User: The target is a DUF1508 domain-containing protein from Alphaproteobacteria: MDKLYYERRDYSVVVKNRAPPPKAWRWEIYRAGNANPIKQSPIYFDTTAAARRAGKDALKMLLNKLFA

The starting antibody Fv, with heavy (HC) and light (LC) chains each numbered sequentially: VH: QVQLVQSGAEVKKPGSSVKVSCKASGGSINNFGIGWVRQAPGQGLEWVGSVVLYLGLTNYARKFQGRVTITADKSSNIAYMELTSLRFEDTAVYYCARIVLKLIVAEVPDWEFFMDVWGQGTTVTVSS VL: QSALTQPPSASGSPGQSVTISCTGTYNNIGDDYDVSWYQQHAGKVPKLMIFEDSERPSGVPDRFSGSKSGNTASLTVSGLQAEDEADYYCSSNDRSLGAHVFGGGTKLTVL

Folding the sequences together gives this model.
């Protein structure tokens, strides 16, 4: 039934260095098996920890929209 | 459902190498990560390392850096863990497991995941 | 000498509740990394019981619950049953070690 669609476990956050300091980091959301992100943060973050926390929140929101 | 089946038990001499295979079925290893965990006799679980093929990323515990290589072959659906320069303390059961990736920080060894499907384990005995 | 400290043993009587602690540092649990819990019966492979601090996989009964506060995660097993007798391991990421880490394990005995 779900073989044509992704599942919750198929989505992940990747935090990448995409800009010079001080706001160097952004979160991106990937579907499993794909090398390009499906969503990215509208802003950049000073630290990997800030990007991680924001990205995890964004992933929760996306999964709730897709699978709720 | 994804299942992971590992290669058979190995008996090795100190200084040699071992390569353990982990064949996935019910899903492509390009769609999830594969992690490796070992357990010495009577001991707890110890992280070895992982690969996430679709991101081209690997992670190795510092203890194994330089001695371990973890790879995956999408076409055969098999992941491998190779450990070189074997010592007596490398005697353990080696498990592969499906990683459900939650988060990676790509430029640093900062990975969040959990392991929801486990292989049956491969006993590696290092003996003279 | 695990990065995550668990008591080596815990016990309870059938029907009681037991809580197993997992204490880390600001480099792992204390930096808000997710905690998972694994059950391992003697001679068997590990099984995921809790992920993302408190979530249960399908098929894991709701008498298993997880929580996290500060540097400490807890697994609570309520309504103890004989089959709950096993080793339990917590796990998390550790940024200082650059690796995933496990606790030393807790042997749960059902009296």
């Amino acid at each position: 039934m779900d073989k044509l669609y992704y599942e919750r476990r198929d989505y992940s956050v990747v935090v990448k260095n995409r800009a010079p300091p001080p706001k160097a980091w952004r979160w991106e959301i990937y579907r499993a098996g794909n090398a390009n992100p499906i969503k990215q943060s509208p802003i950049y973050f000073d630290t990997t920890a800030a990007a991680r926390r924001a990205g995890k929140d964004a992933l929760k929101m996306l999964l709730n929209k897709l699978f709720a | 459902q994804v299942q992971l089946v590992q290669s058979g038990a190995e008996v090795k001499k100190p200084g040699s190498s071992v390569k353990v295979s982990c064949k996935a079925s019910g899903g492509s290893i390009n769609n999830f990560g594969i992690g490796w965990v070992r357990q010495a006799p009577g001991q707890g679980l110890e992280w070895v390392g992982s690969v996430v093929l679709y991101l081209g990323l690997t992670n190795y515990a510092r203890k194994f850096q330089g001695r371990v290589t973890i790879t995956a072959d999408k076409s055969s659906n098999i992941a491998y863990m190779e450990l070189t320069s074997l010592r007596f303390e490398d005697t353990a059961v080696y498990y592969c497991a499906r990683i459900v990736l939650k988060l990676i920080v790509a430029e640093v060894p900062d990975w969040e995941f959990f392991m929801d499907v486990w292989g049956q384990g491969t006993t590696v005995t290092v003996s003279s | 000498q695990s990065a995550l400290t668990q008591p080596p043993s815990a016990s309870g009587s059938p029907g009681q509740s037991v809580t197993i602690s997992c204490t880390g540092t600001y480099n792992n649990i204390g930096d808000d990394y997710d905690v998972s819990w694994y059950q391992q019966h003697a001679g068997k492979v590990p099984k995921l019981m809790i992920f993302e601090d408190s979530e249960r996989p399908s098929g894991v009964p709701d008498r298993f619950s997880g929580s996290k506060s500060g540097n400490t995660a807890s697994l609570t097993v309520s309504g103890l049953q004989a089959e709950d007798e096993a080793d339990y391991y917590c796990s998390s990421n550790d940024r200082s070690l650059g690796a995933h880490v496990f606790g030393g394990g807790t042997k749960l005995t059902v009296l």

All structures and binding outcomes here are computed predictions, untested by experiment.

Evaluate HC V105L/A106E with LC Y33F: better binder, worse binder, or equivalent?

Advisor: A far worse binder, by prediction. In the starting design, HC V105 in CDR-H3 rests against target V15 and T48, HC A106 pairs its backbone with target V15 and touches K16, and LC Y33 lies against target R52. The candidate has no reliable placement, and no single edit can be blamed.

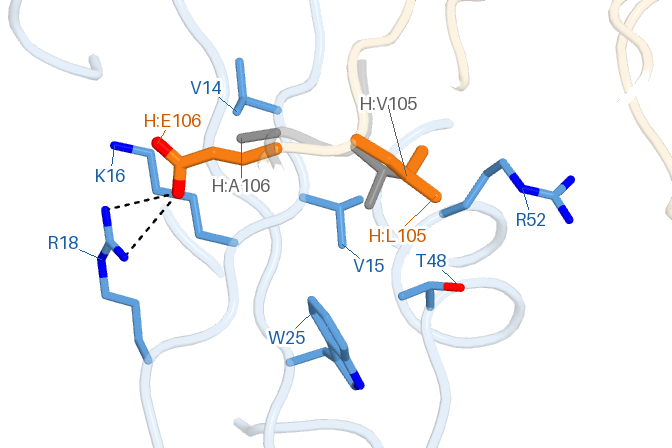
HC V105L/A106E near target V15, K16 and T48, with old side chains gray, new ones orange and target residues blue. In every panel, a dashed line is a polar contact in that particular model; the text goes by what most predictions agree on, which may be fewer bonds.

User: Is HC V105Y alone predicted to improve on the current lead?

Advisor: No, it is a large predicted step backward. Valine fits against target V15 and T48, whereas tyrosine leaves no convincing bound arrangement. This spot probably has too little room for an aromatic ring.

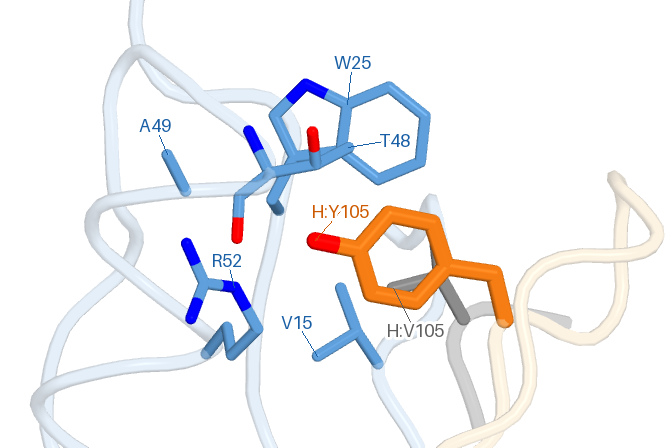
HC V105Y beside target V15, W25 and T48.

User: Would swapping the current lead for HC N30Y improve our hit?

Advisor: No, it is modelled as a lateral change. This CDR-H1 position trades a backbone hydrogen bond to target G33 for packing against the same residue. A salt bridge also appears between HC D116 and target R9, with no net benefit.

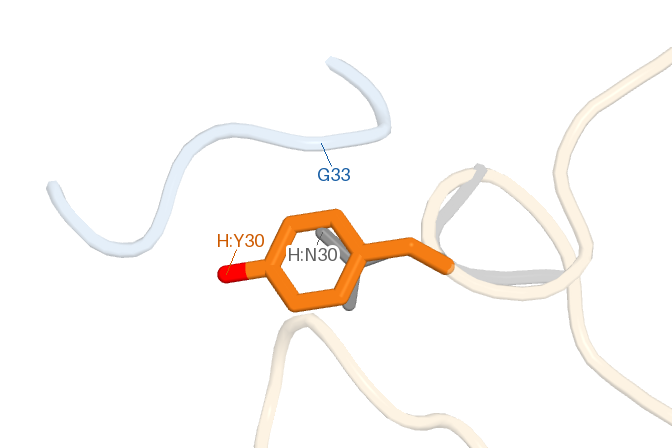
HC N30Y beside target G33.

User: Would ordering HC L103W/I104V give me a better binder than I have now?

Advisor: No, expect an equivalent binder. HC W103 covers target V13, R52 and K56 as leucine does. HC V104 keeps the backbone hydrogen bonds to target V13 and V15 and adds packing on V14. Elsewhere, HC L101 gains a hydrogen bond to target S12, but LC Y33 leaves target R52 and HC K102 nears the like-charged target K56, so gains and losses may cancel.

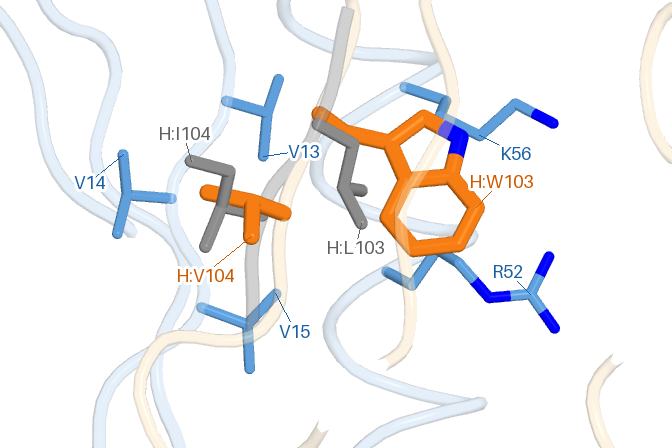
HC L103W/I104V with target V13, V14, V15, R52 and K56.

User: Could HC L101I give the binder a tighter hold?

Advisor: No, the predicted hold stays similar. Leucine sits against target S12, while isoleucine only grazes Y11 and S12, suggesting that this packing contributes little.

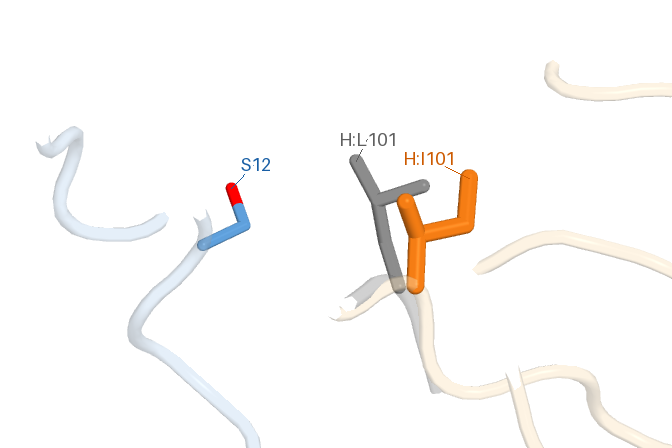
HC L101I beside target S12.

User: Evaluate HC V105H with LC Y33F: better, worse, or equivalent?

Advisor: Far worse in the prediction. HC V105 normally meets target V15 and T48, and LC Y33 meets target R52, but this candidate finds no dependable pose. Given the result for HC V105Y, histidine's ring is the likelier cause, though LC Y33F is untested alone.

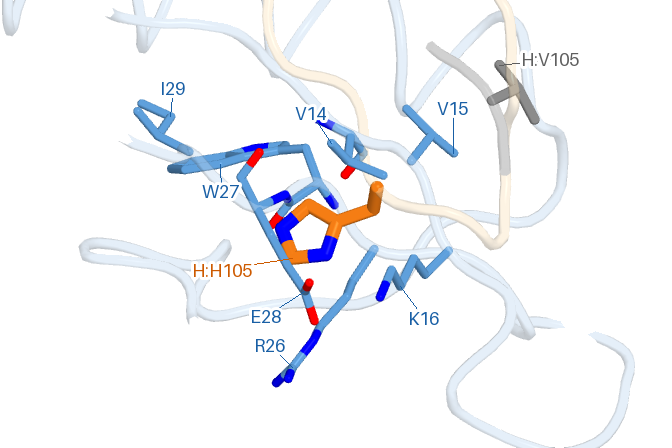
HC V105H overlaid on the current lead's pose, with target V14, V15, K16 and W27.

User: Is HC Y54I predicted to be an improvement?

Advisor: No, it comes out roughly equal. The CDR-H2 tyrosine leans on target A32 and G33, while isoleucine makes no lasting contact. HC L55, L101 and E107 also lose interactions. New hydrogen bonds from HC K102 to the backbone of target R8 and Y11 may compensate, along with a salt bridge from HC D116 to target R9.

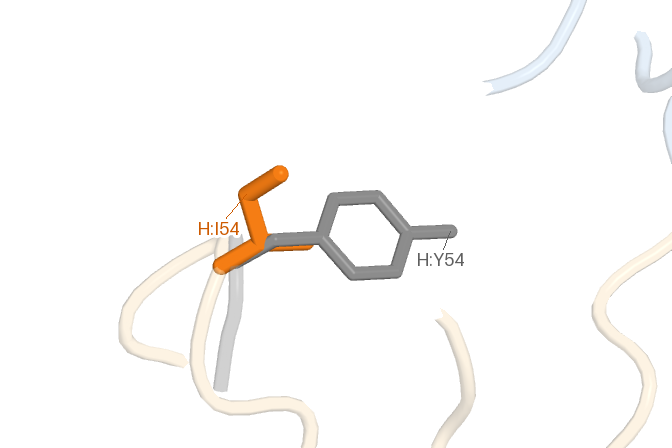
HC Y54I, with the old binder overlaid on the new pose and no target residue near enough to draw.

User: Would switching to HC V100L/V105K with LC D32E improve our hit?

Advisor: No, it is a major predicted setback, and the binder docks differently. HC position 100 moves from target R9 to Y5, and HC position 105 leaves target V15 and T48 to skim N34. LC E32 keeps its backbone hydrogen bond to target K56 and adds packing and a salt bridge to R53. Plausibly, a long, charged lysine cannot occupy valine's site, though the edits are not separated.

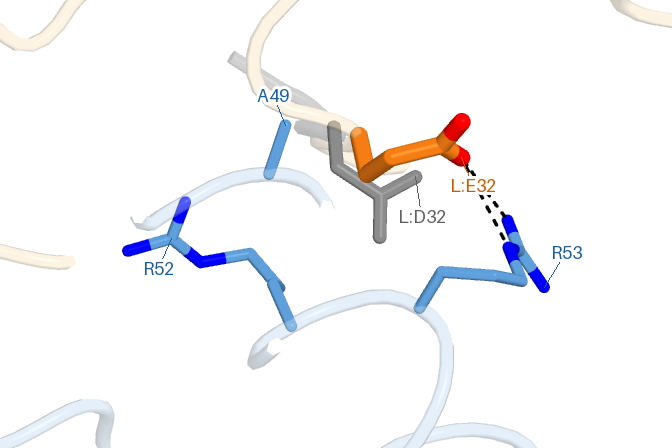
LC D32E near target A49, R52 and R53, with the old binder overlaid on the new pose.

User: Would ordering HC L101G/I104L get me a better binder?

Advisor: No, a worse one is predicted, in a different pose. HC G101 gives up target S12 and only brushes R8 and R9. HC L104 touches target V13 and K56 but loses the backbone bonds to V13 and V15. Flexible glycine and the loss of a beta-branched side chain could each destabilize the extended strand that this pairing needs.

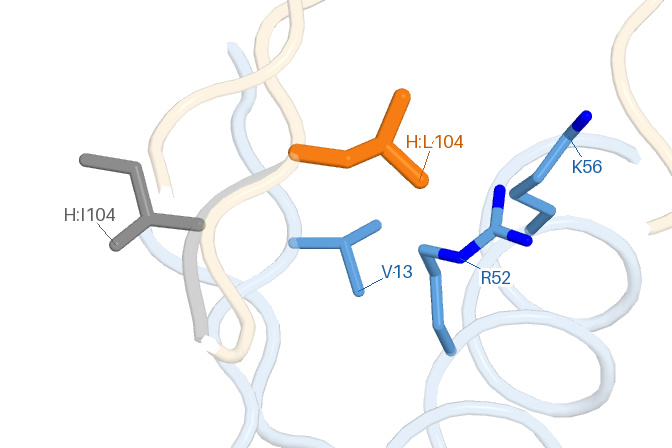
HC I104L with target V13, R52 and K56.

User: Could HC Y54I with LC D34A tighten the hold?

Advisor: No, the modelled hold stays similar. HC I54 again loses target A32 and G33, and LC A34 gives up the salt bridge to target K56. Since HC Y54I alone is also neutral, that bridge looks dispensable, perhaps because HC E112 also pairs with target K56 and now packs against it.

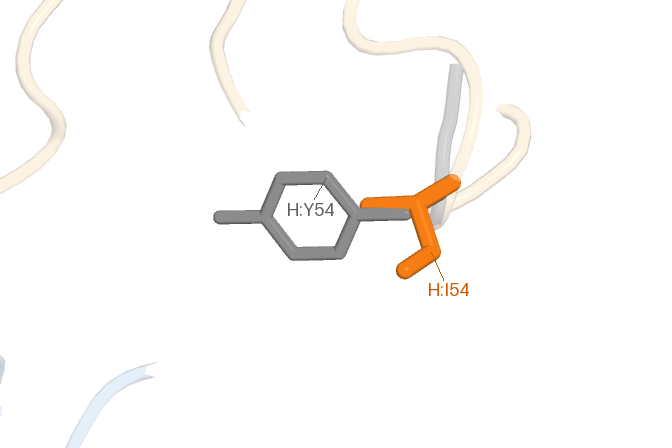
HC Y54I, with the old binder placed on this candidate's pose and no target residue within drawing range.

User: Evaluate HC V105H/E107W: better, worse, or equivalent?

Advisor: Far worse, as computed. The edits replace the valine against target V15 and T48 and the glutamate that hydrogen-bonds to the backbone of target N17, and no trustworthy pose emerges. Crowding at HC position 105 again fits, although the tryptophan may contribute.

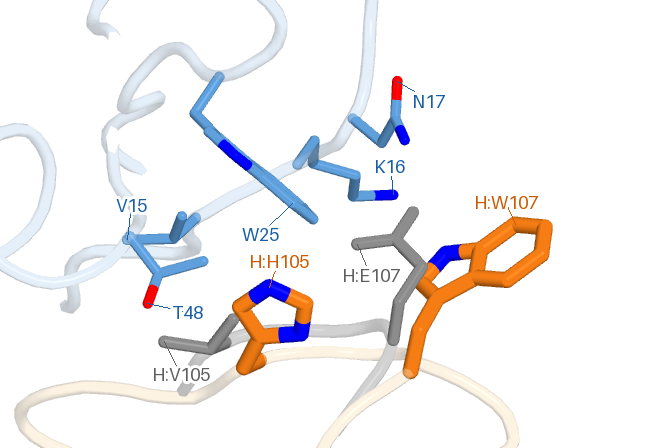
HC V105H/E107W near target V15, N17, W25 and T48.

User: Is HC N31K/Y54W/I104V predicted to improve on the current lead?

Advisor: Yes, it is a predicted improvement and becomes the current lead. HC W54 keeps target A32 and G33, and its larger ring also reaches S12 and Y30. HC V104 retains its backbone pairing and adds target V14, while HC K31, like the asparagine, hardly meets the target. Elsewhere, HC L101 gains a hydrogen bond to target S12 and LC F51 meets target Y5, though HC L55 leaves target Y30. Broader packing may explain the gain, but no edit earns sole credit.

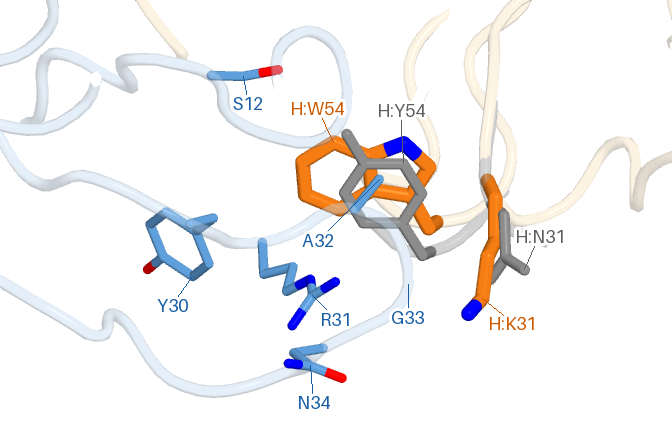
HC N31K/Y54W near target S12, Y30, A32 and G33.

User: Would swapping the current lead for its HC A106E variant improve our hit?

Advisor: Yes, an improvement is predicted, and the edit carries forward. Glutamate keeps alanine's backbone bond to target V15 and its packing on K16, while HC E107 loses packing on target N17. These contacts do not explain the gain, though an acid plausibly suits the positive charge of target K16. This also suggests that HC A106E is not what harms the first candidate.

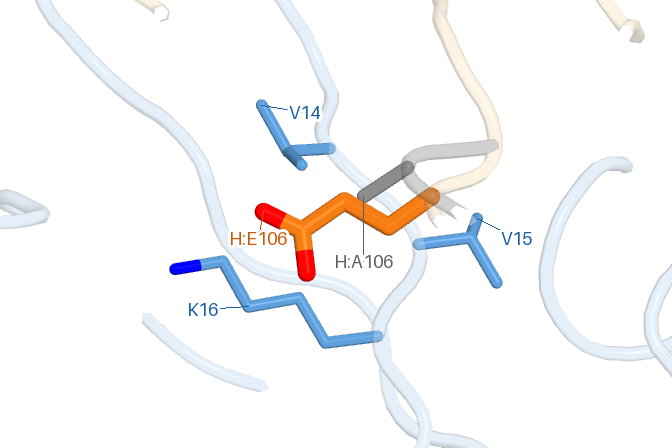
HC A106E beside target V14, V15 and K16.

User: Would ordering HC V104W/E106R with LC D32Y give me a better binder?

Advisor: No, expect a far worse one. In the current lead, HC V104 and E106 pair with the backbone of the target strand, and LC D32 makes a backbone hydrogen bond to target K56. The candidate cannot be placed with confidence. Added bulk on the strand, arginine beside target K16 and the loss of two acids are all possible causes.

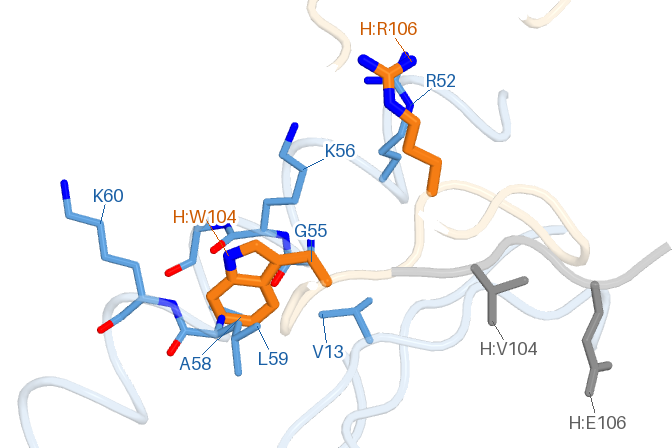
HC V104W/E106R overlaid on the current lead's pose, with target V13, R52, K56 and L59.

User: Could HC E106I with LC Y33V/S58D give a tighter hold?

Advisor: No, the predicted hold is looser. HC I106 keeps the backbone bond to target V15 and packs against V14 and K16, but carries no charge. LC V33 loses the ring's contact with target R52, and LC position 58 still only grazes target D2. Losing the acid or the ring may outweigh a new salt bridge from HC D110 to target R52.

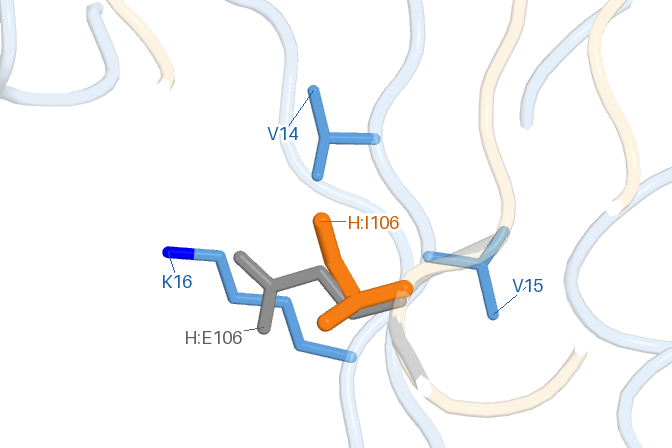
HC E106I beside target V14, V15 and K16.

User: Is the reversion HC W54Y predicted to be an improvement?

Advisor: No, it is modelled as roughly equal, so tryptophan stays. Tyrosine keeps target A32 but loses S12, Y30 and G33. The tryptophan's wider footprint therefore seems unnecessary here, which cautions against crediting it for the earlier gain.

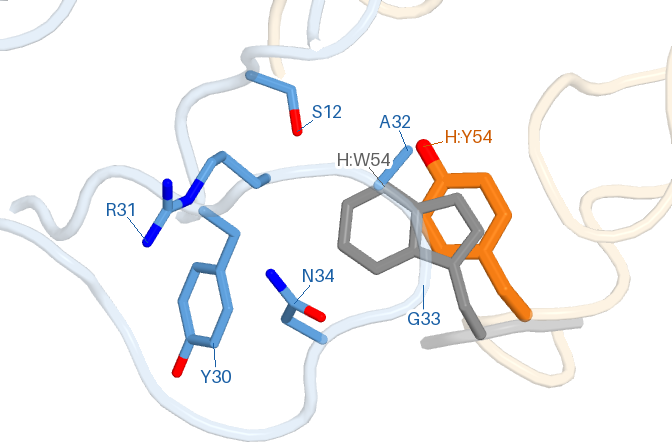
HC W54Y near target S12, Y30, A32 and G33.

User: Would moving to HC K102L/F114Y improve our hit?

Advisor: Yes, it is a predicted improvement and becomes the current lead. HC L102 keeps lysine's backbone bond to target V13 and its packing on K56. HC Y114 gives up phenylalanine's contact with target Y5 and only brushes R9, while HC D116 gains a salt bridge to target R9. Removing a positive charge beside target K56 is a plausible reason, but neither edit is tested alone.

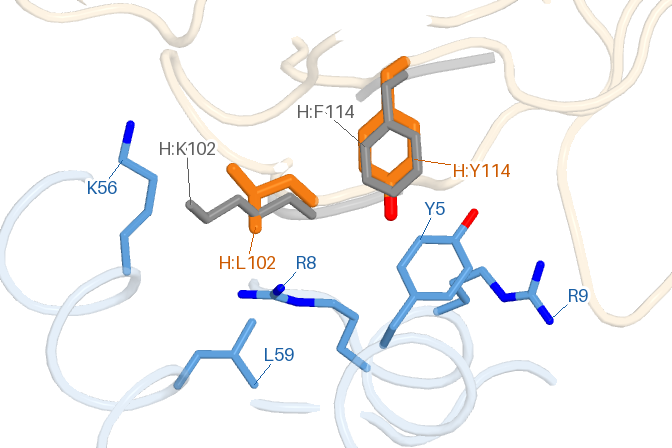
HC K102L/F114Y with target Y5, R9, K56 and L59.

User: Which design comes out best, and what does this target want from a binder?

Advisor: The best carries HC N31K/Y54W/K102L/I104V/A106E/F114Y with an unchanged LC, and has a confidently modelled interface that is predicted to be far better than the starting one: VH: QVQLVQSGAEVKKPGSSVKVSCKASGGSINKFGIGWVRQAPGQGLEWVGSVVLWLGLTNYARKFQGRVTITADKSSNIAYMELTSLRFEDTAVYYCARIVLLLVVEEVPDWEFYMDVWGQGTTVTVSS VL: QSALTQPPSASGSPGQSVTISCTGTYNNIGDDYDVSWYQQHAGKVPKLMIFEDSERPSGVPDRFSGSKSGNTASLTVSGLQAEDEADYYCSSNDRSLGAHVFGGGTKLTVL

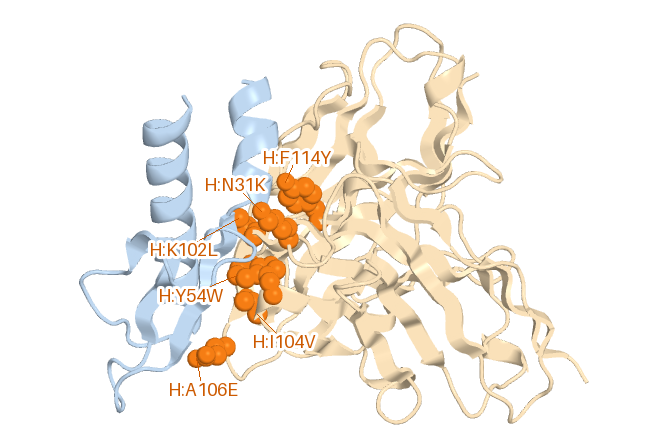
The whole final complex, with the target pale blue, the binder pale orange and side chains that differ from the start as orange spheres.

The predictions favor a CDR-H3 that runs alongside the target's strand, with HC positions 102, 104 and 106 bonded to the backbone of target V13 and V15. The best combination puts uncharged leucine at HC 102, compact valine at HC 104 and glutamate at HC 106, which in the final model touches target K16 and forms a salt bridge with R18. Only the glutamate's benefit is shown by a single edit. HC 105 appears to need a small hydrophobic side chain against target V15 and T48, since every candidate replacing its valine fares far worse.

Around that core, acids meet the target's basic residues: HC D116 pairs with target R9, LC E52 with target R8, LC D31 with target R52 and R53, and HC E112 and the apparently dispensable LC D34 with target K56. HC positions 30, 54, 101 and 103 tolerate some variation.

The predictions argue against bulk or charge at HC 105. Less certainly, because those edits come in groups, they also disfavor glycine at HC 101, leucine or tryptophan at HC 104, and giving up the acid at HC 106.